Interviewer: A tyrosine on a helix of the flagellar protein FlbD, surrounded by nonpolar side chains, marks the site for this nanobody.

The target sequence is: MSHARQVMIELTRLTGETFKLNVLMIEQIQSHPDTTITLVNGKKLVVADTEDEVSERILAVYRSAGFSAVHIETGDKDE

The starting nanobody is: QVQLQESGGGLVQAGGSLRLSCAASGRTDSINVMGWFRQAPGKEREFVAAIFLSSGYTNYADSVKGRFTISRDNAKNTVYLQMNSLKPEDTAVYYCAAIEYGTGSRIRFYWGQGTQVTVSS

The predicted pose of the binder on its target:
Amino acid sequence: MSHARQVMIELTRLTGETFKLNVLMIEQIQSHPDTTITLVNGKKLVVADTEDEVSERILAVYRSAGFSAVHIETGDKDE
Amino acid sequence: QVQLQESGGGLVQAGGSLRLSCAASGRTDSINVMGWFRQAPGKEREFVAAIFLSSGYTNYADSVKGRFTISRDNAKNTVYLQMNSLKPEDTAVYYCAAIEYGTGSRIRFYWGQGTQVTVSS
Repeated sequence: MSHARQVMIELTRLTGETFKLNVLMIEQIQSHPDTTITLVNGKKLVVADTEDEVSERILAVYRSAGFSAVHIETGDKDE
Repeated sequence: QVQLQESGGGLVQAGGSLRLSCAASGRTDSINVMGWFRQAPGKEREFVAAIFLSSGYTNYADSVKGRFTISRDNAKNTVYLQMNSLKPEDTAVYYCAAIEYGTGSRIRFYWGQGTQVTVSS
């Protein structure tokens, strides 16, 4: 029995301050070269985390929330 | 590729209820999440509720917890938002969203045209 899952990920501003962001608000991630996150409300956030780190955290939430507490990993990964 | 059609909006008195529907058509087999966002005049679009179609897991904004319930039909092509104990501050255009993700964290949002919900005092 898994715990109730949150859809939040922790990110780090360029200042070093951490904050949490609801992945369901994230519409786009770009690296130019800093990682920029575009939200559904049009706001852009620049973070110290790499694009790959952010992507992995987002995927982990979608994977976890997309699988029930008793769920077998489907193998949907790097394809 | 994915088309979304909202319905069920309208005018209701505070304390009342409405049920929104959103039907998805097109290439829906890759959609992972369906949900609702809303935007009031002069405000930013905000998250309301979502359901993960494979697991049935739901997530709600704090402002609607206990009052709104998201659900889906058996075919997973239609989602519903039951809105109870409505308040004037719930007044907004409600947008249905469908979200697909692929490998490498590519995320794509599909949006409906929106349906107006107006809650009078």

How do they meet?

Designer: The structures are computed, and every outcome comes from comparing predicted interfaces, with nothing measured. That tyrosine, target Y62, touches binder V33 in CDR1, F52 in CDR2 and Y101 in CDR3. From the framework, F37 and F47 rest against target M25 and L24, while E44 forms a salt bridge with target K43.

Interviewer: With the starting nanobody as the reference, what do S55Y and N59W in CDR2 do?

Designer: They bring a predicted loss. Binder S55 hydrogen bonds to the backbone of target A65, and binder N59 lies against target V7. Large rings may crowd these spots, but the mutant cannot be placed reliably, so its contacts are unknown.

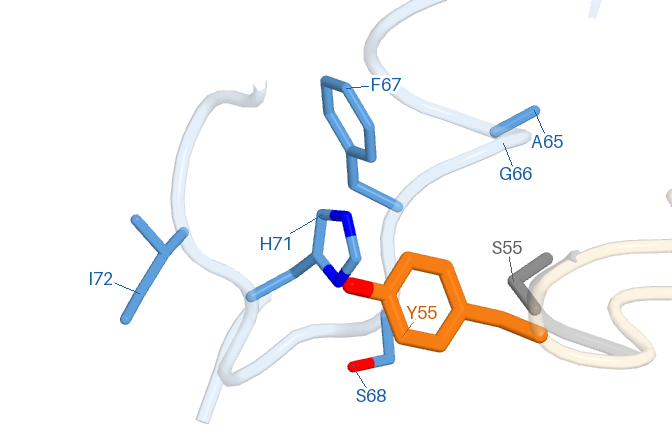
S55Y overlaid on the reference pose near target A65, G66 and F67, with the old side chain gray, the new one orange and target residues blue. Each close-up shows one of several predicted models, with close polar atoms joined by dashes; the discussion ignores those that don't recur across predictions.

Interviewer: What about F52Y, with I107V in CDR3?

Designer: That mutant is far less likely to bind, by the model. Binder F52 sits among target V7, Y62 and A65, and I107 touches target I58. Adding a hydroxyl to one and trimming the other could spoil nonpolar packing, though there is no dependable pose to confirm it.

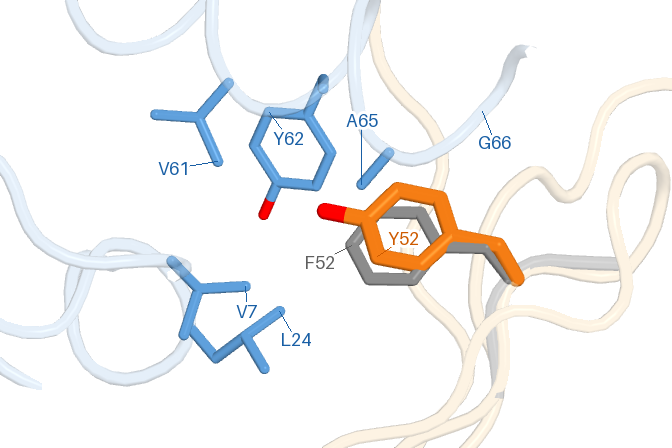
F52Y overlaid on the reference pose, among target V7, L24, Y62 and A65.

Interviewer: And N59H, with F109L in CDR3?

Designer: The pair comes out behind in the prediction. In the reference, F109 spans target I26, E27 and V40, a surface leucine may cover less well. The new arrangement is uncertain, and histidine near target V7 could also be responsible.

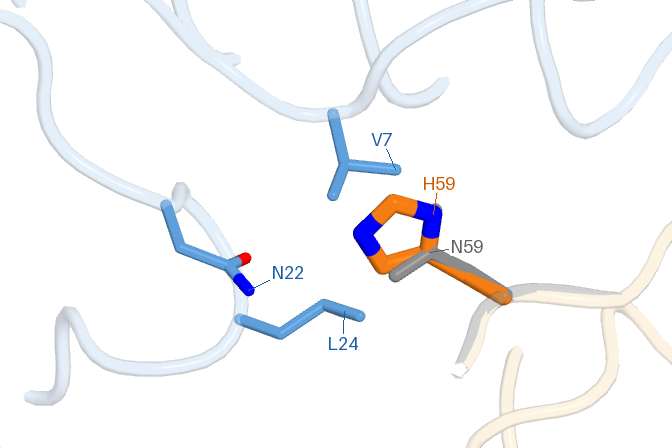
N59H superimposed on the reference pose beside target V7, N22 and L24.

Interviewer: How do A50I and N59Y fare in CDR2?

Designer: They are predicted to be very damaging. Binder A50 only grazes target L24, and N59 already reaches target V7. Both replacements add bulk where room may be short, but the model settles on no clear placement.

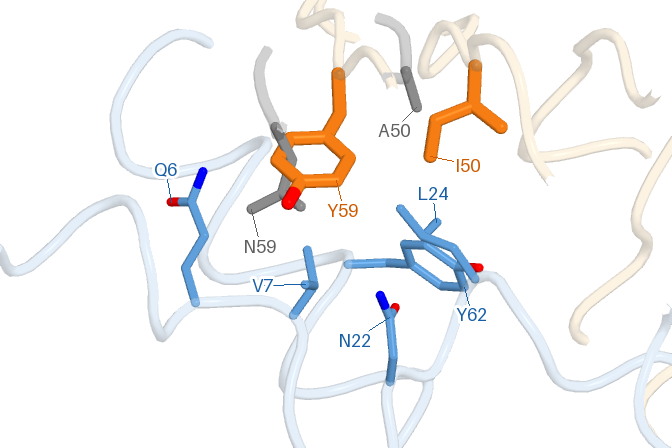
A50I and N59Y with target V7, N22, L24 and Y62.

Interviewer: Suppose F52Y comes with S105R in CDR3.

Designer: That is a large predicted loss. Binder S105 lies against the target's S55, where arginine would add length and charge. The mutant's pose is unresolved. Both F52Y mutants fare badly, which casts suspicion on the hydroxyl without isolating it.

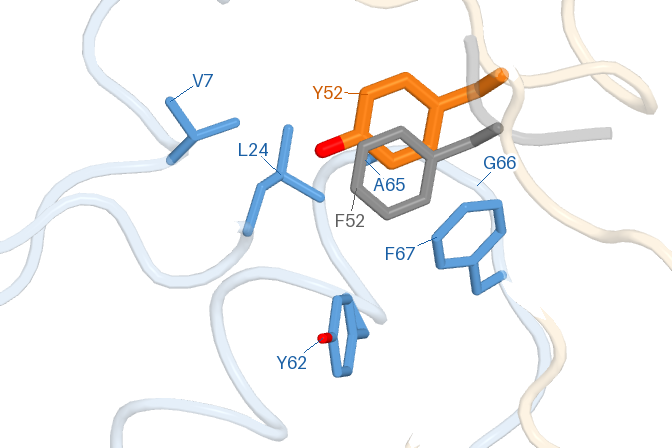
F52Y with target V7, Y62, A65 and F67.

Interviewer: What does N32D in CDR1 do alone?

Designer: It gives a predicted gain and becomes the reference. The asparagine has no stable partner, whereas aspartate touches target Y62 and hydrogen bonds to it. A carboxylate is a good acceptor for a tyrosine hydroxyl, which may explain the benefit. The nanobody also shifts, bringing its A50 against target L24.

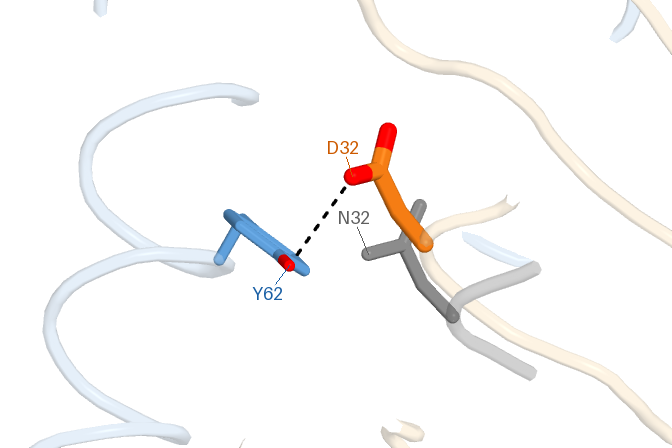
N32D beside target Y62.

Interviewer: And D29F, in the same loop?

Designer: It is less likely to bind, by the model. Neither side chain keeps a contact with the target, so the contacts do not explain this.

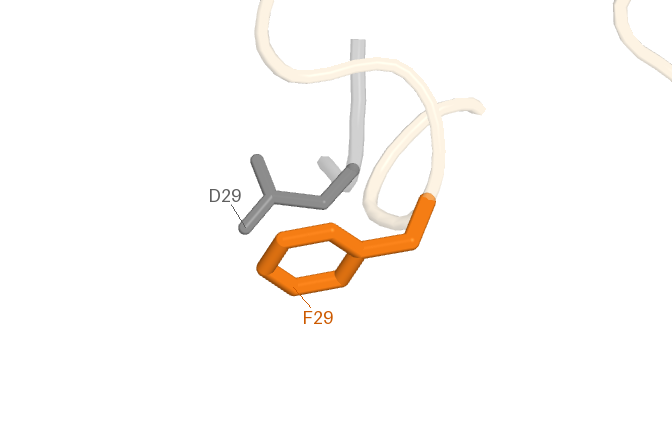
D29F, with no target residue near enough to draw.

Interviewer: What happens with Y57V in CDR2?

Designer: It is predicted to be tolerated, scarcely differing from the reference, which stays. The tyrosine hydrogen bonds to target Q6 and the H3 backbone, and touches target A65 and A69. Valine keeps only A65, suggesting that the other contacts add little net benefit.

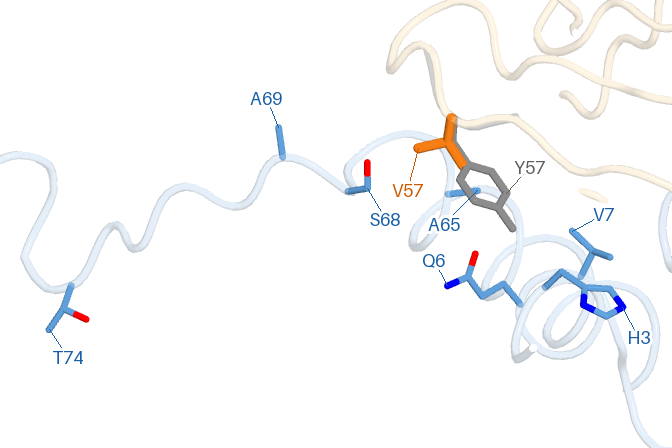
Y57V among target H3, Q6, A65 and A69.

Interviewer: How about Y57N, with G102I in CDR3?

Designer: This mutant comes out ahead in the prediction, and both replacements carry forward. Binder N57 hydrogen bonds to target H3 and the A65 backbone. Binder G102 only brushes target L59, and I102 finds no lasting partner. The pose moves: binder S105 gains hydrogen bonds to target E51 and the I29 backbone, while D32 loses its bond to target Y62. The benefit may lie in that rearrangement, and neither replacement can take sole credit.

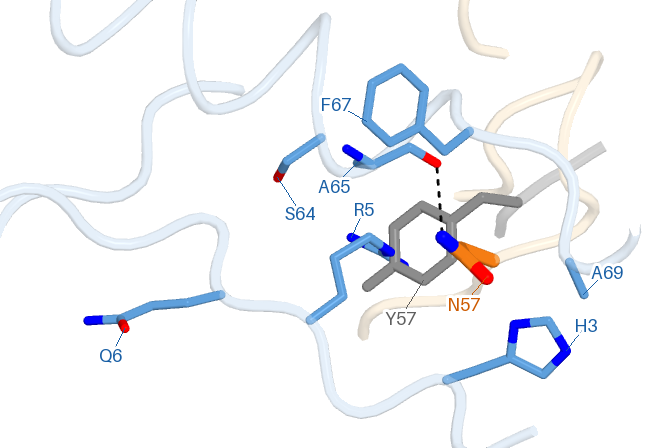
Y57N with target H3, R5, Q6 and A65.

Interviewer: What does Y101I do in CDR3?

Designer: It comes out about level in the prediction and is not kept. Tyrosine touches target L59 and Y62, while isoleucine retains only Y62. A smaller nonpolar side chain apparently suffices here.

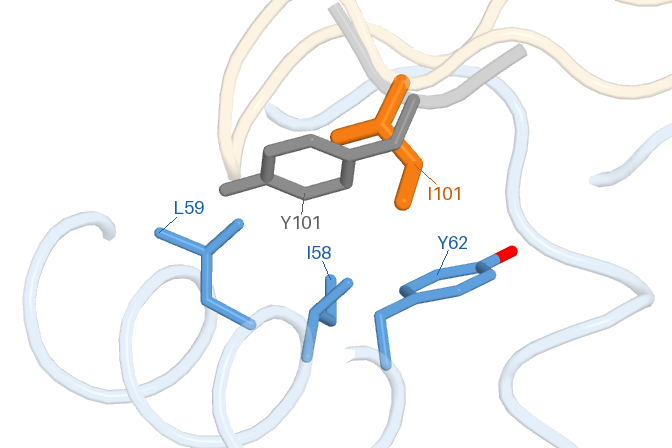
Y101I beside target I58, L59 and Y62.

Interviewer: And N57L together with Y101R?

Designer: They bring a large predicted loss. Leucine touches target H3 and Q6 but lacks the asparagine's hydrogen bonds. Arginine still reaches target L59 and Y62, putting charge against a largely nonpolar surface. Binder I107 also loses its backbone bond to target E27 and its contact with Y62. Any of these could contribute.

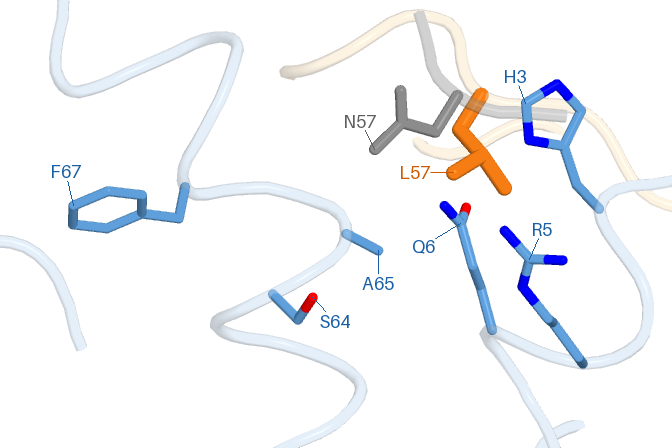
N57L near target H3, Q6 and A65.

Interviewer: What about S55A with F109I?

Designer: That mutant falls far behind in the prediction. Alanine lacks the hydroxyl that bonds to the backbone of target A65, and branched isoleucine may fit target E27 and V40 less well than a flat ring. Without a trustworthy pose, both explanations remain inferences.

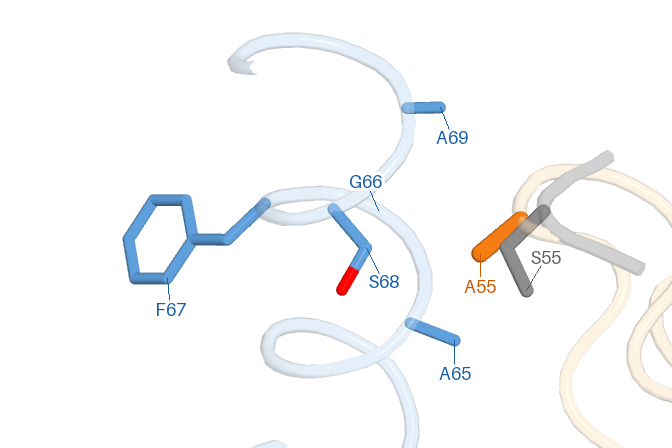
S55A beside target A65, G66 and F67.

Interviewer: How do S30R in CDR1 and S105T in CDR3 fare?

Designer: They are predicted to be advantageous, and the mutant becomes the reference. Binder S30 has no regular partner, but arginine reaches the backbone of target D78. Binder T105 keeps the backbone bond to target I29 and trades hydrogen bonds with target E51 and S55 for packing against I29 and E51. The arginine's reach, the threonine's extra methyl group, or both may help.

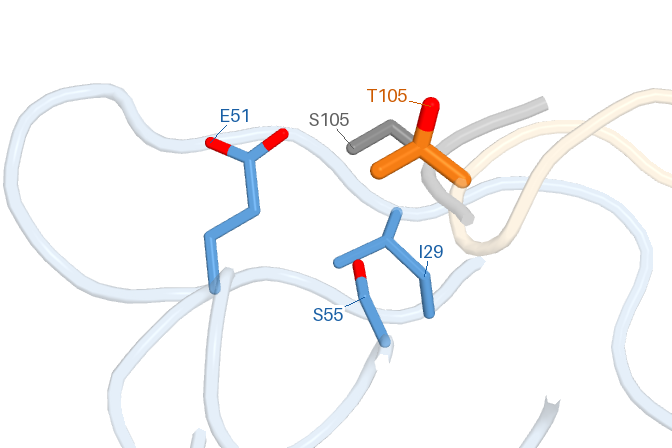
S105T with target I29, E51 and S55.

Interviewer: What if F52Y is paired with I107L?

Designer: The result is much less likely to bind, by the model. In the reference, I107 nestles against target I26, E27 and Y62, and F52 also touches Y62. Different branching or the added hydroxyl could disturb this cluster, although the mutant's placement is too uncertain to tell.

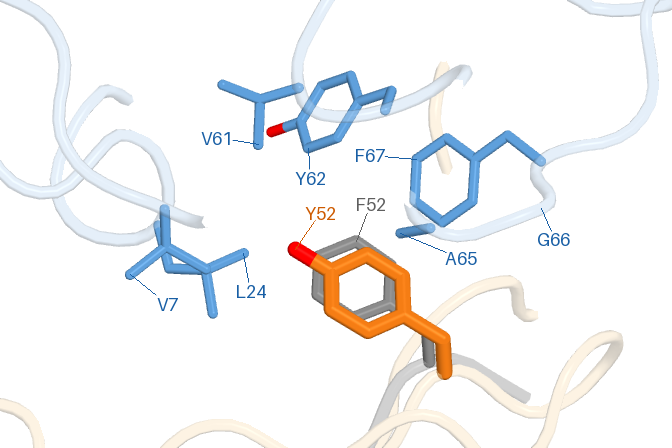
F52Y amid target V7, L24, V61 and Y62.

Interviewer: And S55D, with R106K in CDR3?

Designer: That is a predicted gain, and both join the reference. Binder position 55 exchanges its hydrogen bond to target A65 for a salt bridge with target R5. Position 106 hardly meets target E27 with either side chain. Elsewhere, binder D32 gains a salt bridge with target R63, and F52 picks up target R5 and L24 while leaving A65. Charge pairing is a plausible cause, though S55D is not tested alone.

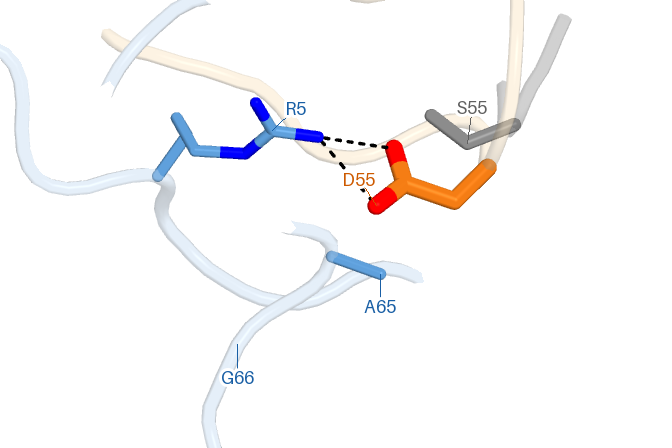
S55D near target R5, A65 and G66.

Interviewer: What does F109L do by itself?

Designer: It is predicted to be severely damaging. Phenylalanine covers target E27 and V40, while leucine reaches only V40. Farther away, the salt bridge between binder D32 and target R63 disappears. The broad ring seems to help seat the whole nanobody.

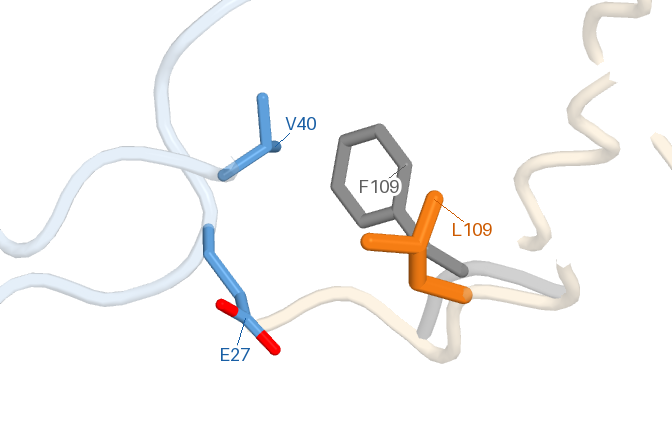
F109L beside target E27 and V40, with the old binder overlaid on the new pose.

Interviewer: What about T58Y in CDR2, with I107D?

Designer: They come out behind in the prediction. Binder Y58 preserves the threonine's backbone bonds to target H3 and R5 and adds packing against H3 and A4. Binder D107 keeps its backbone bond to target E27 but loses the packing against I26, E27 and Y62. Replacing a nonpolar group with an acid near a glutamate may outweigh the added contacts.

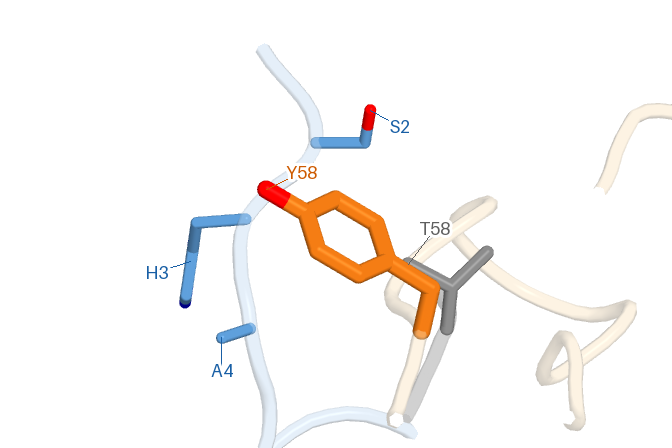
T58Y alongside target S2, H3 and A4.

Interviewer: And D32N with N57Y, restoring two starting residues?

Designer: The pair gives a predicted loss. Binder N32 still touches target Y62 but cannot form the salt bridge to R63. Position 57 switches its hydrogen bond from the backbone of target H3 to that of R5, and binder T58 and N59 lose their bonds to that stretch. Either disruption could matter.

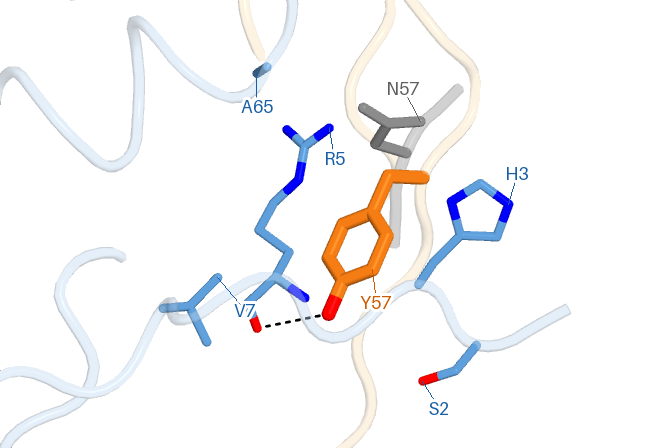
N57Y with target H3, R5 and V7.

Interviewer: How do I99M and I107F fare in CDR3?

Designer: They make the nanobody far less likely to bind, by the model. Binder I99 rests against target Y62, whereas methionine merely skims target L24. Binder F107 keeps target I26 but leaves E27 and Y62 for I29 and I58. The loop's backbone bonds to target E27 and I29 both vanish, suggesting that the new shapes pull it out of alignment.

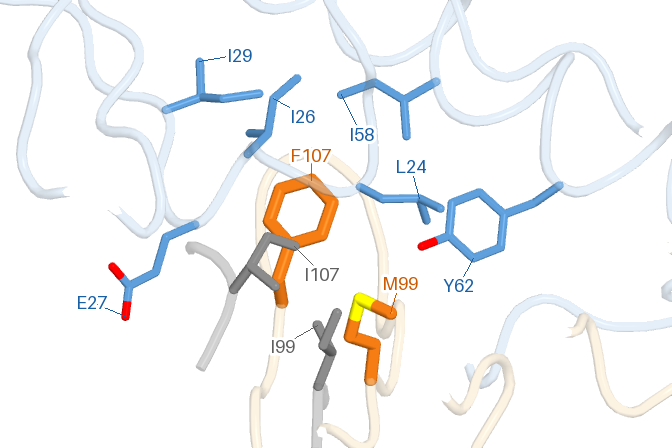
I99M and I107F among target L24, I26, E27, I29, I58 and Y62.

Interviewer: Which design is best overall?

Designer: The reference carrying S30R, N32D, S55D, Y57N, G102I, S105T and R106K. It comes out far ahead of the start in the prediction, with a confidently modelled interface.

Its sequence is: QVQLQESGGGLVQAGGSLRLSCAASGRTDRIDVMGWFRQAPGKEREFVAAIFLSDGNTNYADSVKGRFTISRDNAKNTVYLQMNSLKPEDTAVYYCAAIEYITGTKIRFYWGQGTQVTVSS

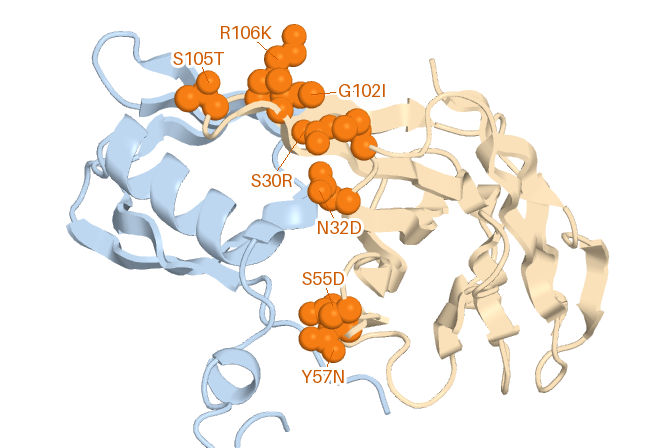
The whole final complex, with the target pale blue, the binder pale orange and side chains that differ from the start as orange spheres.

Interviewer: What does this target want from a binder?

Designer: The predictions favor a closely fitted nonpolar center. Binder V33, I99, Y101 and I107 surround target Y62, with isoleucine also tolerated at 101. Phenylalanine suits binder 109, over target E27 and V40, and binder 52, against target V7, L24 and V61. Framework F37, F47, W111 and E44 also make contacts, but are never varied.

Around that center, the model favors aspartates at binder 32 and 55, facing target R63 and R5, and small polar residues at binder 57 and 105. Backbone hydrogen bonds tie CDR2 to target H3 and R5, and CDR3 to target E27 and I29.

The clearest things to avoid in the binder are leucine at 109 and, for no evident reason, phenylalanine at 29. Tyrosine at 52, rings at 59 and departures from isoleucine at 107 also accompany predicted losses every time, though always alongside a second replacement.